# A minibinder against a DUF3240 domain protein

The target is a DUF3240 domain-containing protein from Betaproteobacteria.

Target sequence: MSDINHTQLTLILPMALEEAVLDTLLEHPEWVSGFTSMEVSGHGQSQTCDTAAEKVRGRARRVRIDTVMQHADAVQLLALLKSIWPHPEVAYWMTDVQEFGRFV

Starting binder: SLELRRLFFQYLREEGIEMSPEERRAAARAGEAWVEENGIEADEETLADEARMRRIFREFMREYLQ

The predicted pose of the binder on its target:
């Protein structure tokens, strides 16, 4: 079945927020059926390095989270996350998803 | 593990146990430590056994809320 209104929400957040943000996703199964997360290196002039080693190398450790849901649900989840963590260090974007499903 | 946490939060919802988000995270961390201290293996088979996991969480919460 094709789901025209699905979107992928991607979050980039500091390592310090990982536990709290992931737990919030787990608390909303009505919106979030699953997600993937990975540690990534942040590169950019506006990012803050967390350690002296990160300052020397100009890299910041971050977490990337990808989750796919109905677009309306993603809008609600994003609003909630912004209300809890109005942090300029959290970046996000949404990408249209033409089809989402599980093989079984 | 994230699966253990997911099941624990599901347990809290199903049992109607209300906590602030910060309290839920603290309880989840305590639960993870409790499971390890009691030698409970949180492997795939155990986590898939819903009745067993509910008993485990019930025992933990009884001790945690004392």
């Amino acid at each position: 079945m094709s789901d025209i209104n699905h979107t992928q929400l991607t979050l980039i957040l500091p390592m310090a927020l990982e536990e709290a943000v992931l737990d919030t996703l787990l608390e909303h199964p009505e919106w979030v059926s699953g997600f993937t997360s990975m540690e990534v290196s942040g590169h950019g002039q506006s990012q803050t390095c967390d350690t002296a080693a990160e300052k020397v190398r100009g890299r910041a450790r971050r977490v990337r989270i990808d989750t796919v849901m109905q677009h309306a649900d993603a809008v609600q989840l994003l609003a909630l996350l912004k209300s809890i963590w109005p942090h300029p260090e959290v970046a996000y974007w949404m990408t249209d998803v033409q089809e989402f499903g599980r093989f079984v | 593990s994230l699966e253990l946490r997911r099941l624990f939060f599901q347990y809290l919802r199903e049992e109607g146990i209300e906590m602030s988000p910060e309290e839920r995270r603290a309880a989840a961390r305590a639960g993870e430590a409790w499971v390890e201290e009691n030698g409970i293996e949180a492997d795939e088979e155990t986590l898939a056994d819903e009745a067993r996991m509910r008993r485990i969480f019930r025992e933990f919460m009884r001790e945690y809320l004392q």

Every structure and outcome here is a computed prediction, with no binding measurement behind it.

## Trial 1

The changes p.Leu2Trp and p.Arg29Glu fall in binder helices 1 and 2. The starting design has no reliable placement on the target, so neither old residue has known contacts. The predicted interface is worse than that of the start, which remains the current lead. The variant is also unplaced, leaving no contacts to explain the difference.

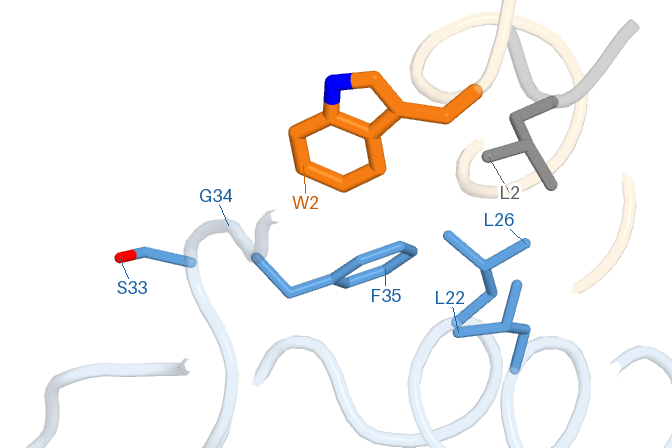
Position 2 in p.Leu2Trp, with the old side chain gray, the new one orange, and target residues including Leu22, Leu26 and Phe35 blue. These views use one predicted model apiece and draw its polar contacts as dashes; the text goes by what most predictions agree on, which may be fewer bonds.

## Trial 2

The changes p.Leu2Phe, p.Pro21Arg and p.Val35Leu again replace residues without assignable contacts. Predicted affinity rises, and all three are kept. The binder now settles in place: its Phe2 rests against target Leu22 and Phe35, its Arg21 against target Ile84, while its Leu35 has no lasting partner. An aromatic ring plausibly suits that hydrophobic patch, although no change is tested alone.

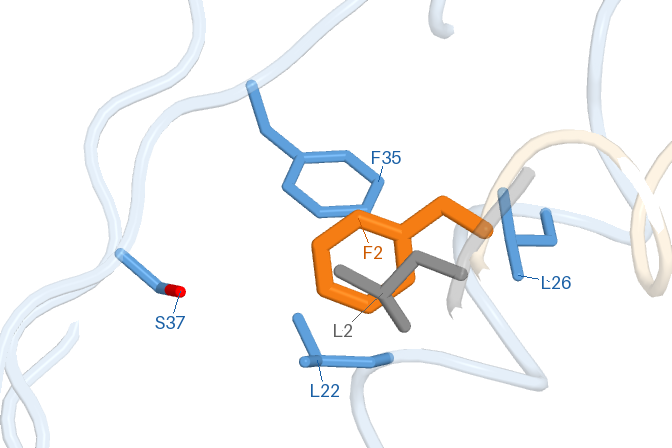
The p.Leu2Phe site with target Leu22, Leu26, Phe35 and Ser37.

## Trial 3

This trial combines p.Phe9Asp, p.Arg13Tyr and p.Arg29Phe. Binder Phe9 lies across target Asp23, Leu26 and Glu27, Arg13 touches target Pro29, and Arg29 forms a salt bridge with target Glu19. Modelling places the variant far below the current lead. It has no dependable pose, perhaps because losing two positive charges and adding a negative one suits this acidic surface poorly.

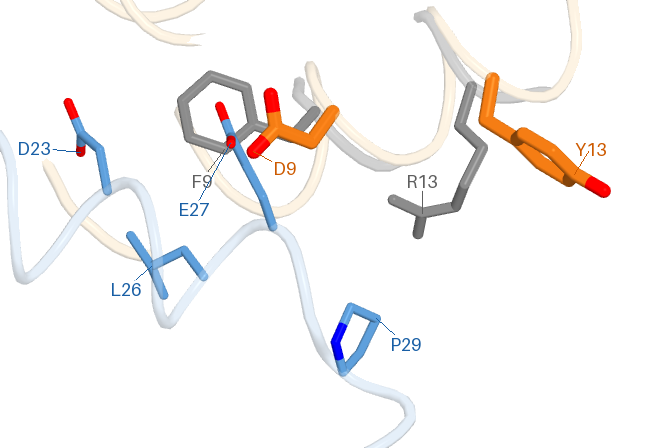
The p.Arg13Tyr and p.Phe9Asp sites, overlaid on the earlier pose, with target Asp23, Leu26, Glu27 and Pro29.

## Trial 4

The change p.Gln10Met replaces a helix 1 residue with no persistent target contact. It is predicted to enhance affinity and is carried forward. Met10 nestles against target Glu27 and Pro29, where its flexible, nonpolar side chain probably covers the proline ring better than a polar amide can.

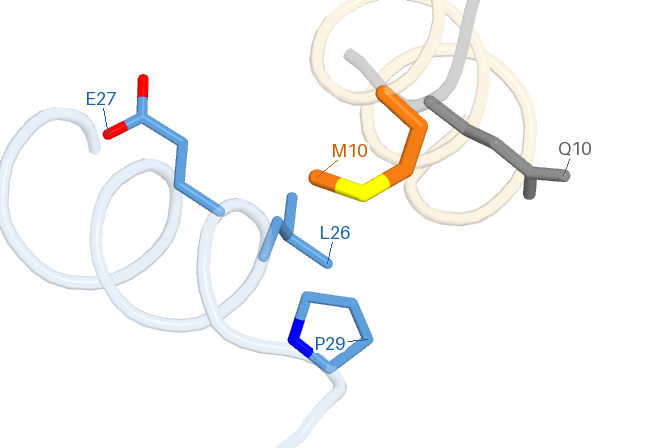
The p.Gln10Met site with target Leu26, Glu27 and Pro29.

## Trial 5

Here p.Phe2Leu accompanies p.Arg13Thr. Binder Phe2 contacts target Leu22, Leu26 and Phe35, while Arg13 hydrogen-bonds to the backbone of target Glu27 and pairs with Glu30. Together the changes greatly weaken predicted binding, and the current lead stands. No clear pose survives. Leucine offers less surface than phenylalanine, and threonine lacks arginine's reach and charge, so either could be responsible.

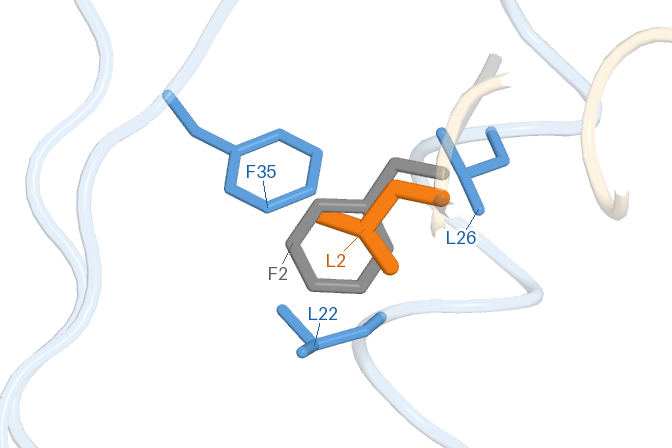
The p.Phe2Leu site with target Leu22, Leu26 and Phe35.

## Trial 6

The pair p.Phe9His and p.Arg25Tyr replaces the ring over target Asp23, Leu26 and Glu27 and an arginine lying along target Glu19, Ala20 and Asp23. The modelled interface is much worse than that of the current lead. Placement becomes uncertain, possibly because histidine is too polar for target Leu26 or because tyrosine cannot offset the nearby acids.

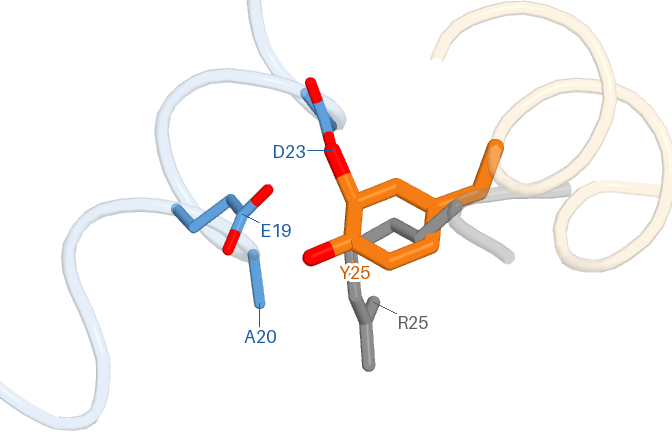
The p.Arg25Tyr site with target Glu19, Ala20 and Asp23.

## Trial 7

The changes are p.Arg29Lys, at the salt bridge to target Glu19, and p.Arg58Glu, at a helix 4 position without regular target contact. Computed affinity rises, and both are retained. Lys29 preserves the bridge, and Glu58 still has no steady partner. Binder Arg25 trades its packing on target Glu19 for salt bridges to Glu19 and Asp23, and this improved charge pairing may explain the gain.

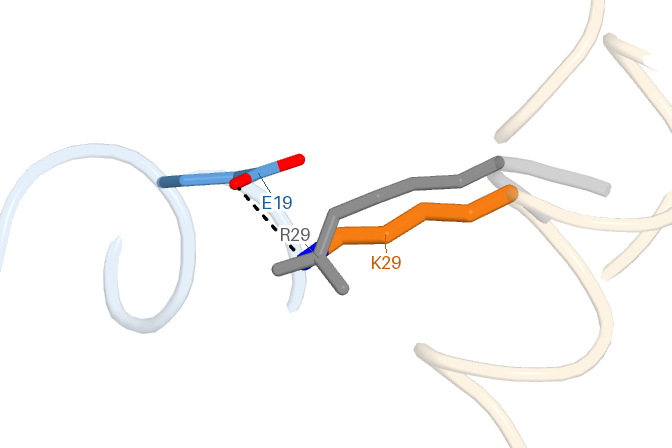
The p.Arg29Lys site with target Glu19.

## Trial 8

This trial joins p.Phe2Leu, p.Arg5Met and p.Arg21Lys. Binder Phe2 covers the target's hydrophobic patch, Arg5 bridges to target Glu19 and Asp23, and Arg21 leans on target Ile84. The prediction puts the variant far below the current lead, with no reliable pose. Methionine cannot form Arg5's salt bridges, but the smaller residues at positions 2 and 21 may also contribute.

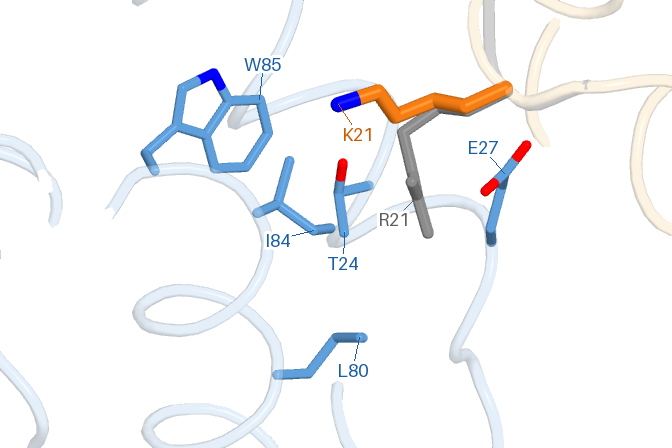
The p.Arg21Lys site, overlaid on the earlier pose, with target Thr24, Glu27, Leu80, Ile84 and Trp85.

## Trial 9

The changes p.Ala28Val and p.Gly31Ala in helix 2 join p.Glu50Pro in helix 4, all at positions without sustained target contact. The set is predicted to enhance affinity and enters the current lead. The new residues also stay off the target, though binder Arg5 gains contact with target Leu26. The benefit may be indirect, since alanine generally stabilizes a helix better than glycine.

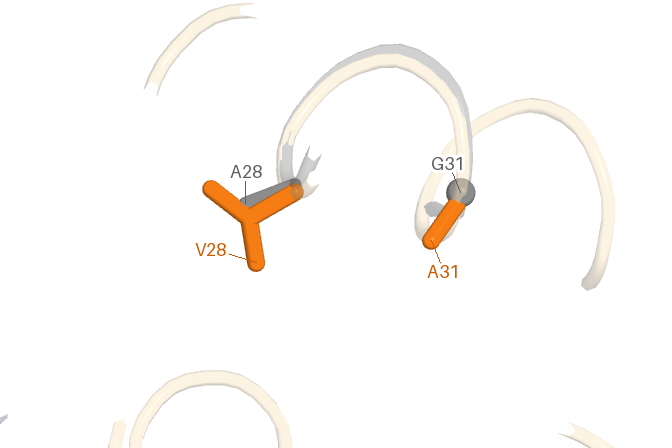
The p.Ala28Val and p.Gly31Ala sites, with no target residue near enough to draw.

## Trial 10

Next come p.Glu18Pro, in a binder loop, and p.Met61Ile, in helix 4. Neither old residue consistently touches the target. The pair improves predicted binding and is kept. Neither new residue engages the target, so contacts do not explain the gain, though proline might stiffen the loop.

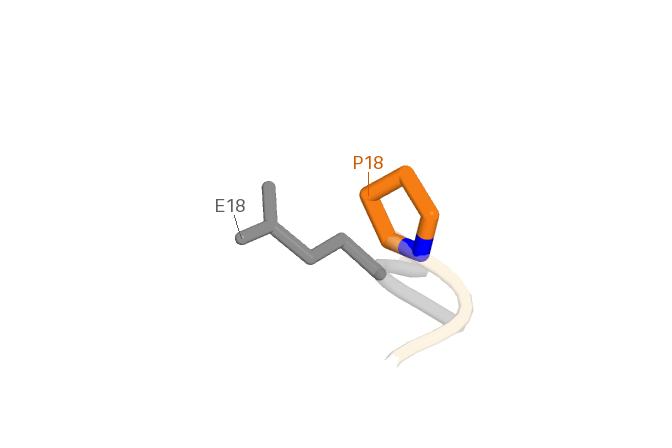
The p.Glu18Pro site, with no target residue within drawing range.

## Trial 11

The changes p.Arg13Glu and p.Arg25His replace arginines that bond to target Glu27 and Glu30, and to target Glu19 and Asp23, respectively. The predicted interface is far worse than that of the current lead.

Binder Glu13 has no steady contact. His25 still touches target Ala20 and Asp23 and hydrogen-bonds to Glu27, but forms no salt bridges. Although binder Lys29 gains packing on target Glu19, Arg6 leaves target Leu26 and Met10 loses both partners. Lost charge complementarity probably loosens the interface.

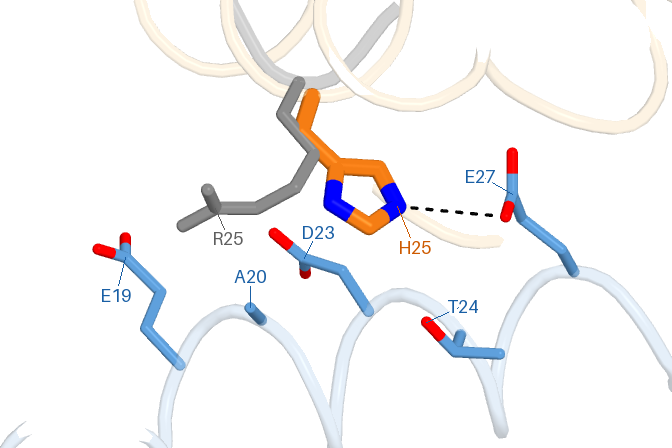
The p.Arg25His site with target Glu19, Ala20, Asp23, Thr24 and Glu27.

## Trial 12

This trial combines p.Phe2Trp, p.Phe9Tyr and p.Lys29Arg, altering the rings on either side of target Leu26 and a salt bridge to target Glu19. Predicted affinity falls sharply, and the changes are dropped.

Binder Trp2 retains target Leu22 and Leu26 but loses Phe35. Tyr9 keeps its predecessor's partners, and Arg29 keeps the bridge and also packs against target Glu19. Elsewhere, Arg5 loses packing on target Asp23, Met10 leaves target Glu27, and Arg25 loses its bridge to target Glu19. The bulkier side chains may shift the fit.

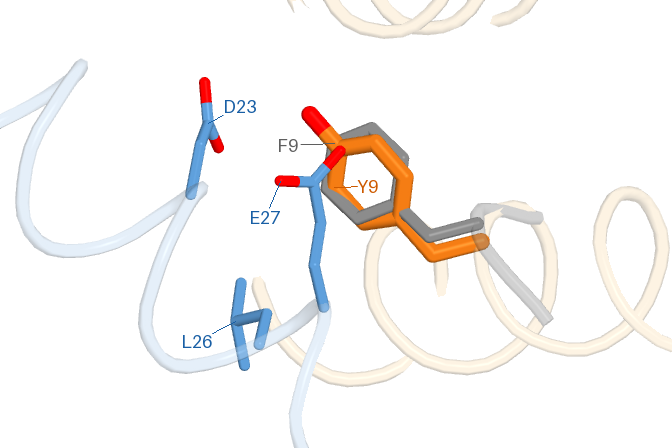
The p.Phe9Tyr site with target Asp23, Leu26 and Glu27.

## Trial 13

The changes are p.Phe9Leu, p.Arg13His and p.Arg24Phe. Binder Phe9, Arg13 and Arg24 all meet target Glu27, through packing, a backbone hydrogen bond and a salt bridge, respectively. Modelling puts the variant well below the current lead, a large loss that leaves it without a settled pose. Disturbing three contacts around one glutamate is a plausible cause, as is losing Arg13's bridge to target Glu30.

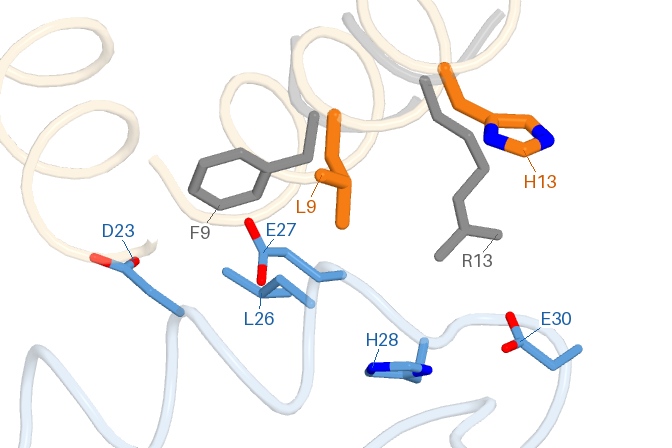
The p.Phe9Leu and p.Arg13His sites, overlaid on the earlier pose, with target Asp23, Leu26, Glu27, His28 and Glu30.

## Trial 14

The change p.Arg21Ile replaces the side chain resting on target Ile84. It is predicted to reduce affinity greatly and is discarded. The binder loses its defined placement, so a hydrophobic partner evidently does not guarantee that isoleucine will serve. Arginine's length, or its charge near an acidic surface, may be what matters.

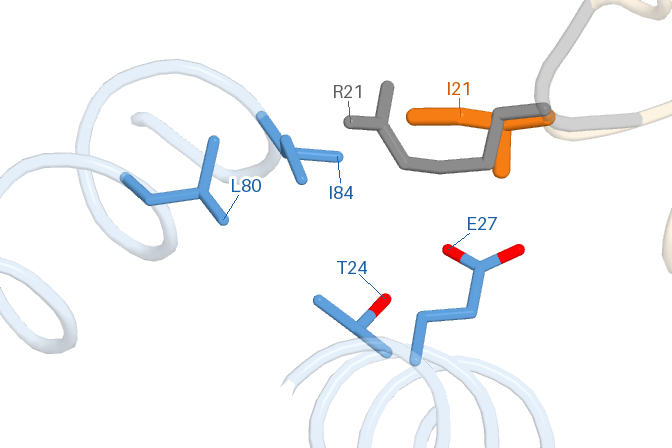
The p.Arg21Ile site, overlaid on the earlier pose, with target Thr24, Glu27, Leu80 and Ile84.

## Trial 15

The change p.Arg24Tyr replaces a salt-bridge partner of target Glu27. It severely weakens predicted binding, and the current lead stands. No trustworthy pose remains, suggesting that a neutral hydroxyl cannot substitute for the positive charge.

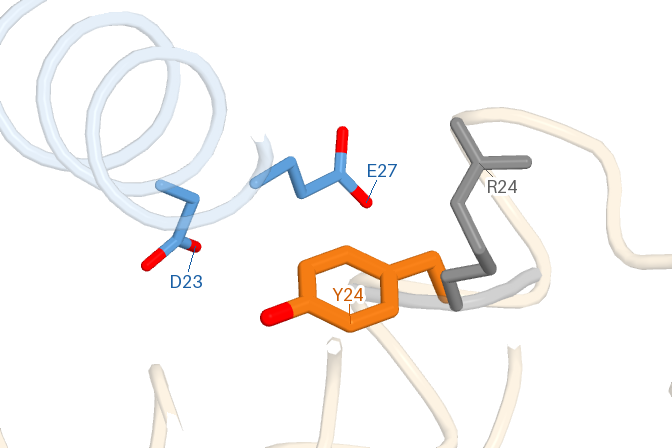
The p.Arg24Tyr site, overlaid on the earlier pose, with target Asp23 and Glu27.

## Trial 16

This trial joins p.Phe9Tyr, p.Met10Glu and p.Arg21Pro. The old residues touch target Asp23, Leu26 and Glu27; Glu27 and Pro29; and Ile84, respectively. The modelled interface is far worse than that of the current lead, and placement is lost. Binder Glu10 may repel target Glu27, and proline lacks Arg21's reach, but the effects cannot be separated.

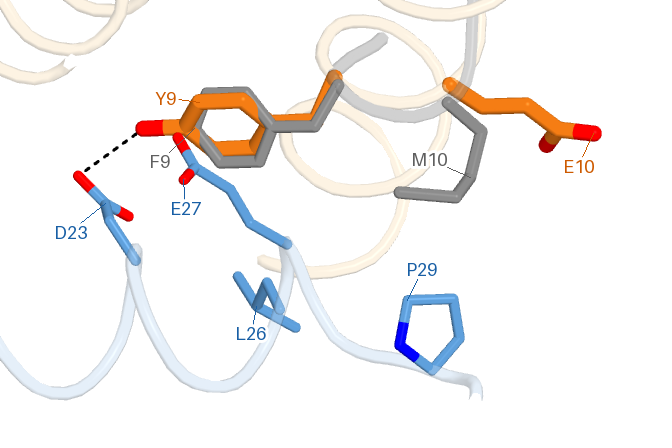
The p.Phe9Tyr and p.Met10Glu sites with target Asp23, Leu26, Glu27 and Pro29.

## Trial 17

The change p.Arg24Ile also replaces the arginine paired with target Glu27. Predicted affinity falls steeply, and the change is dropped. The pose is again undefined. With both tyrosine and isoleucine unfavorable on their own, the salt bridge is the likeliest requirement here.

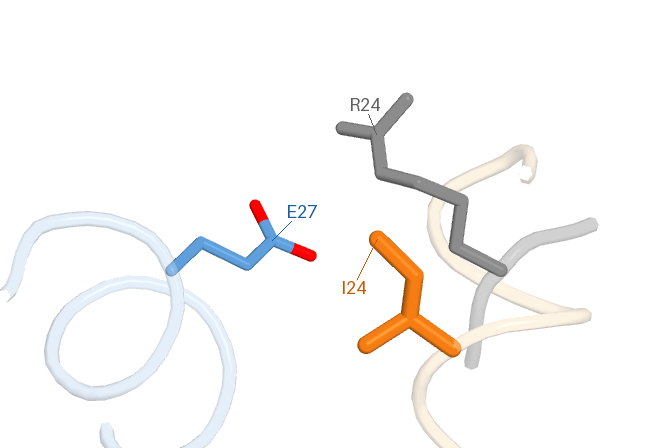
The p.Arg24Ile site with target Glu27.

## What the target asks of a binder

The best design comes from trial 10. It is predicted to bind far better than the start, with a confidently modelled interface.

Final binder: SFELRRLFFMYLREEGIPMSREERRAAVKAAEAWLEENGIEADEETLADPARMRRIFEEFIREYLQ

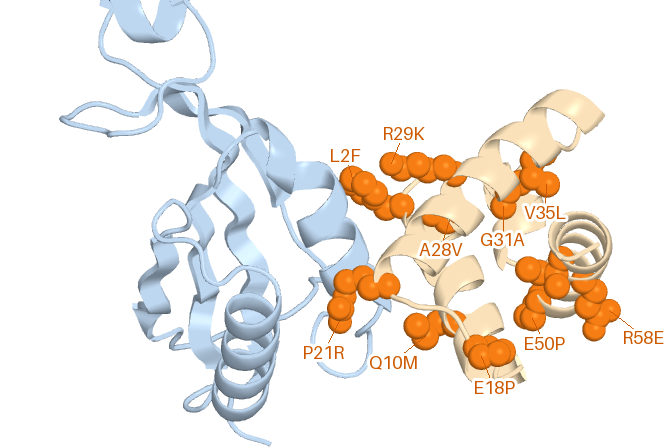
The final complex, with the target pale blue, the binder pale orange and side chains that differ from the start as orange spheres.

The predictions favor nonpolar contacts from binder helix 1: Phe2 on target Leu22, Leu26 and Phe35, Phe9 across target Asp23, Leu26 and Glu27, and Met10 on target Glu27 and Pro29. Binder Arg6 also rests on target Leu26.

Around these, they favor long, positive side chains. Binder Arg5 and Arg25 pair with target Glu19 and Asp23, Lys29 with Glu19, Arg24 with Glu27, and Arg13 with Glu30 and the Glu27 backbone. Binder Arg21 reaches target Ile84.

The predictions disfavor acidic or uncharged replacements for these basic residues, most clearly at binder positions 21 and 24, where single changes are tested. Variants that replace either phenylalanine also fare poorly, though always alongside other changes.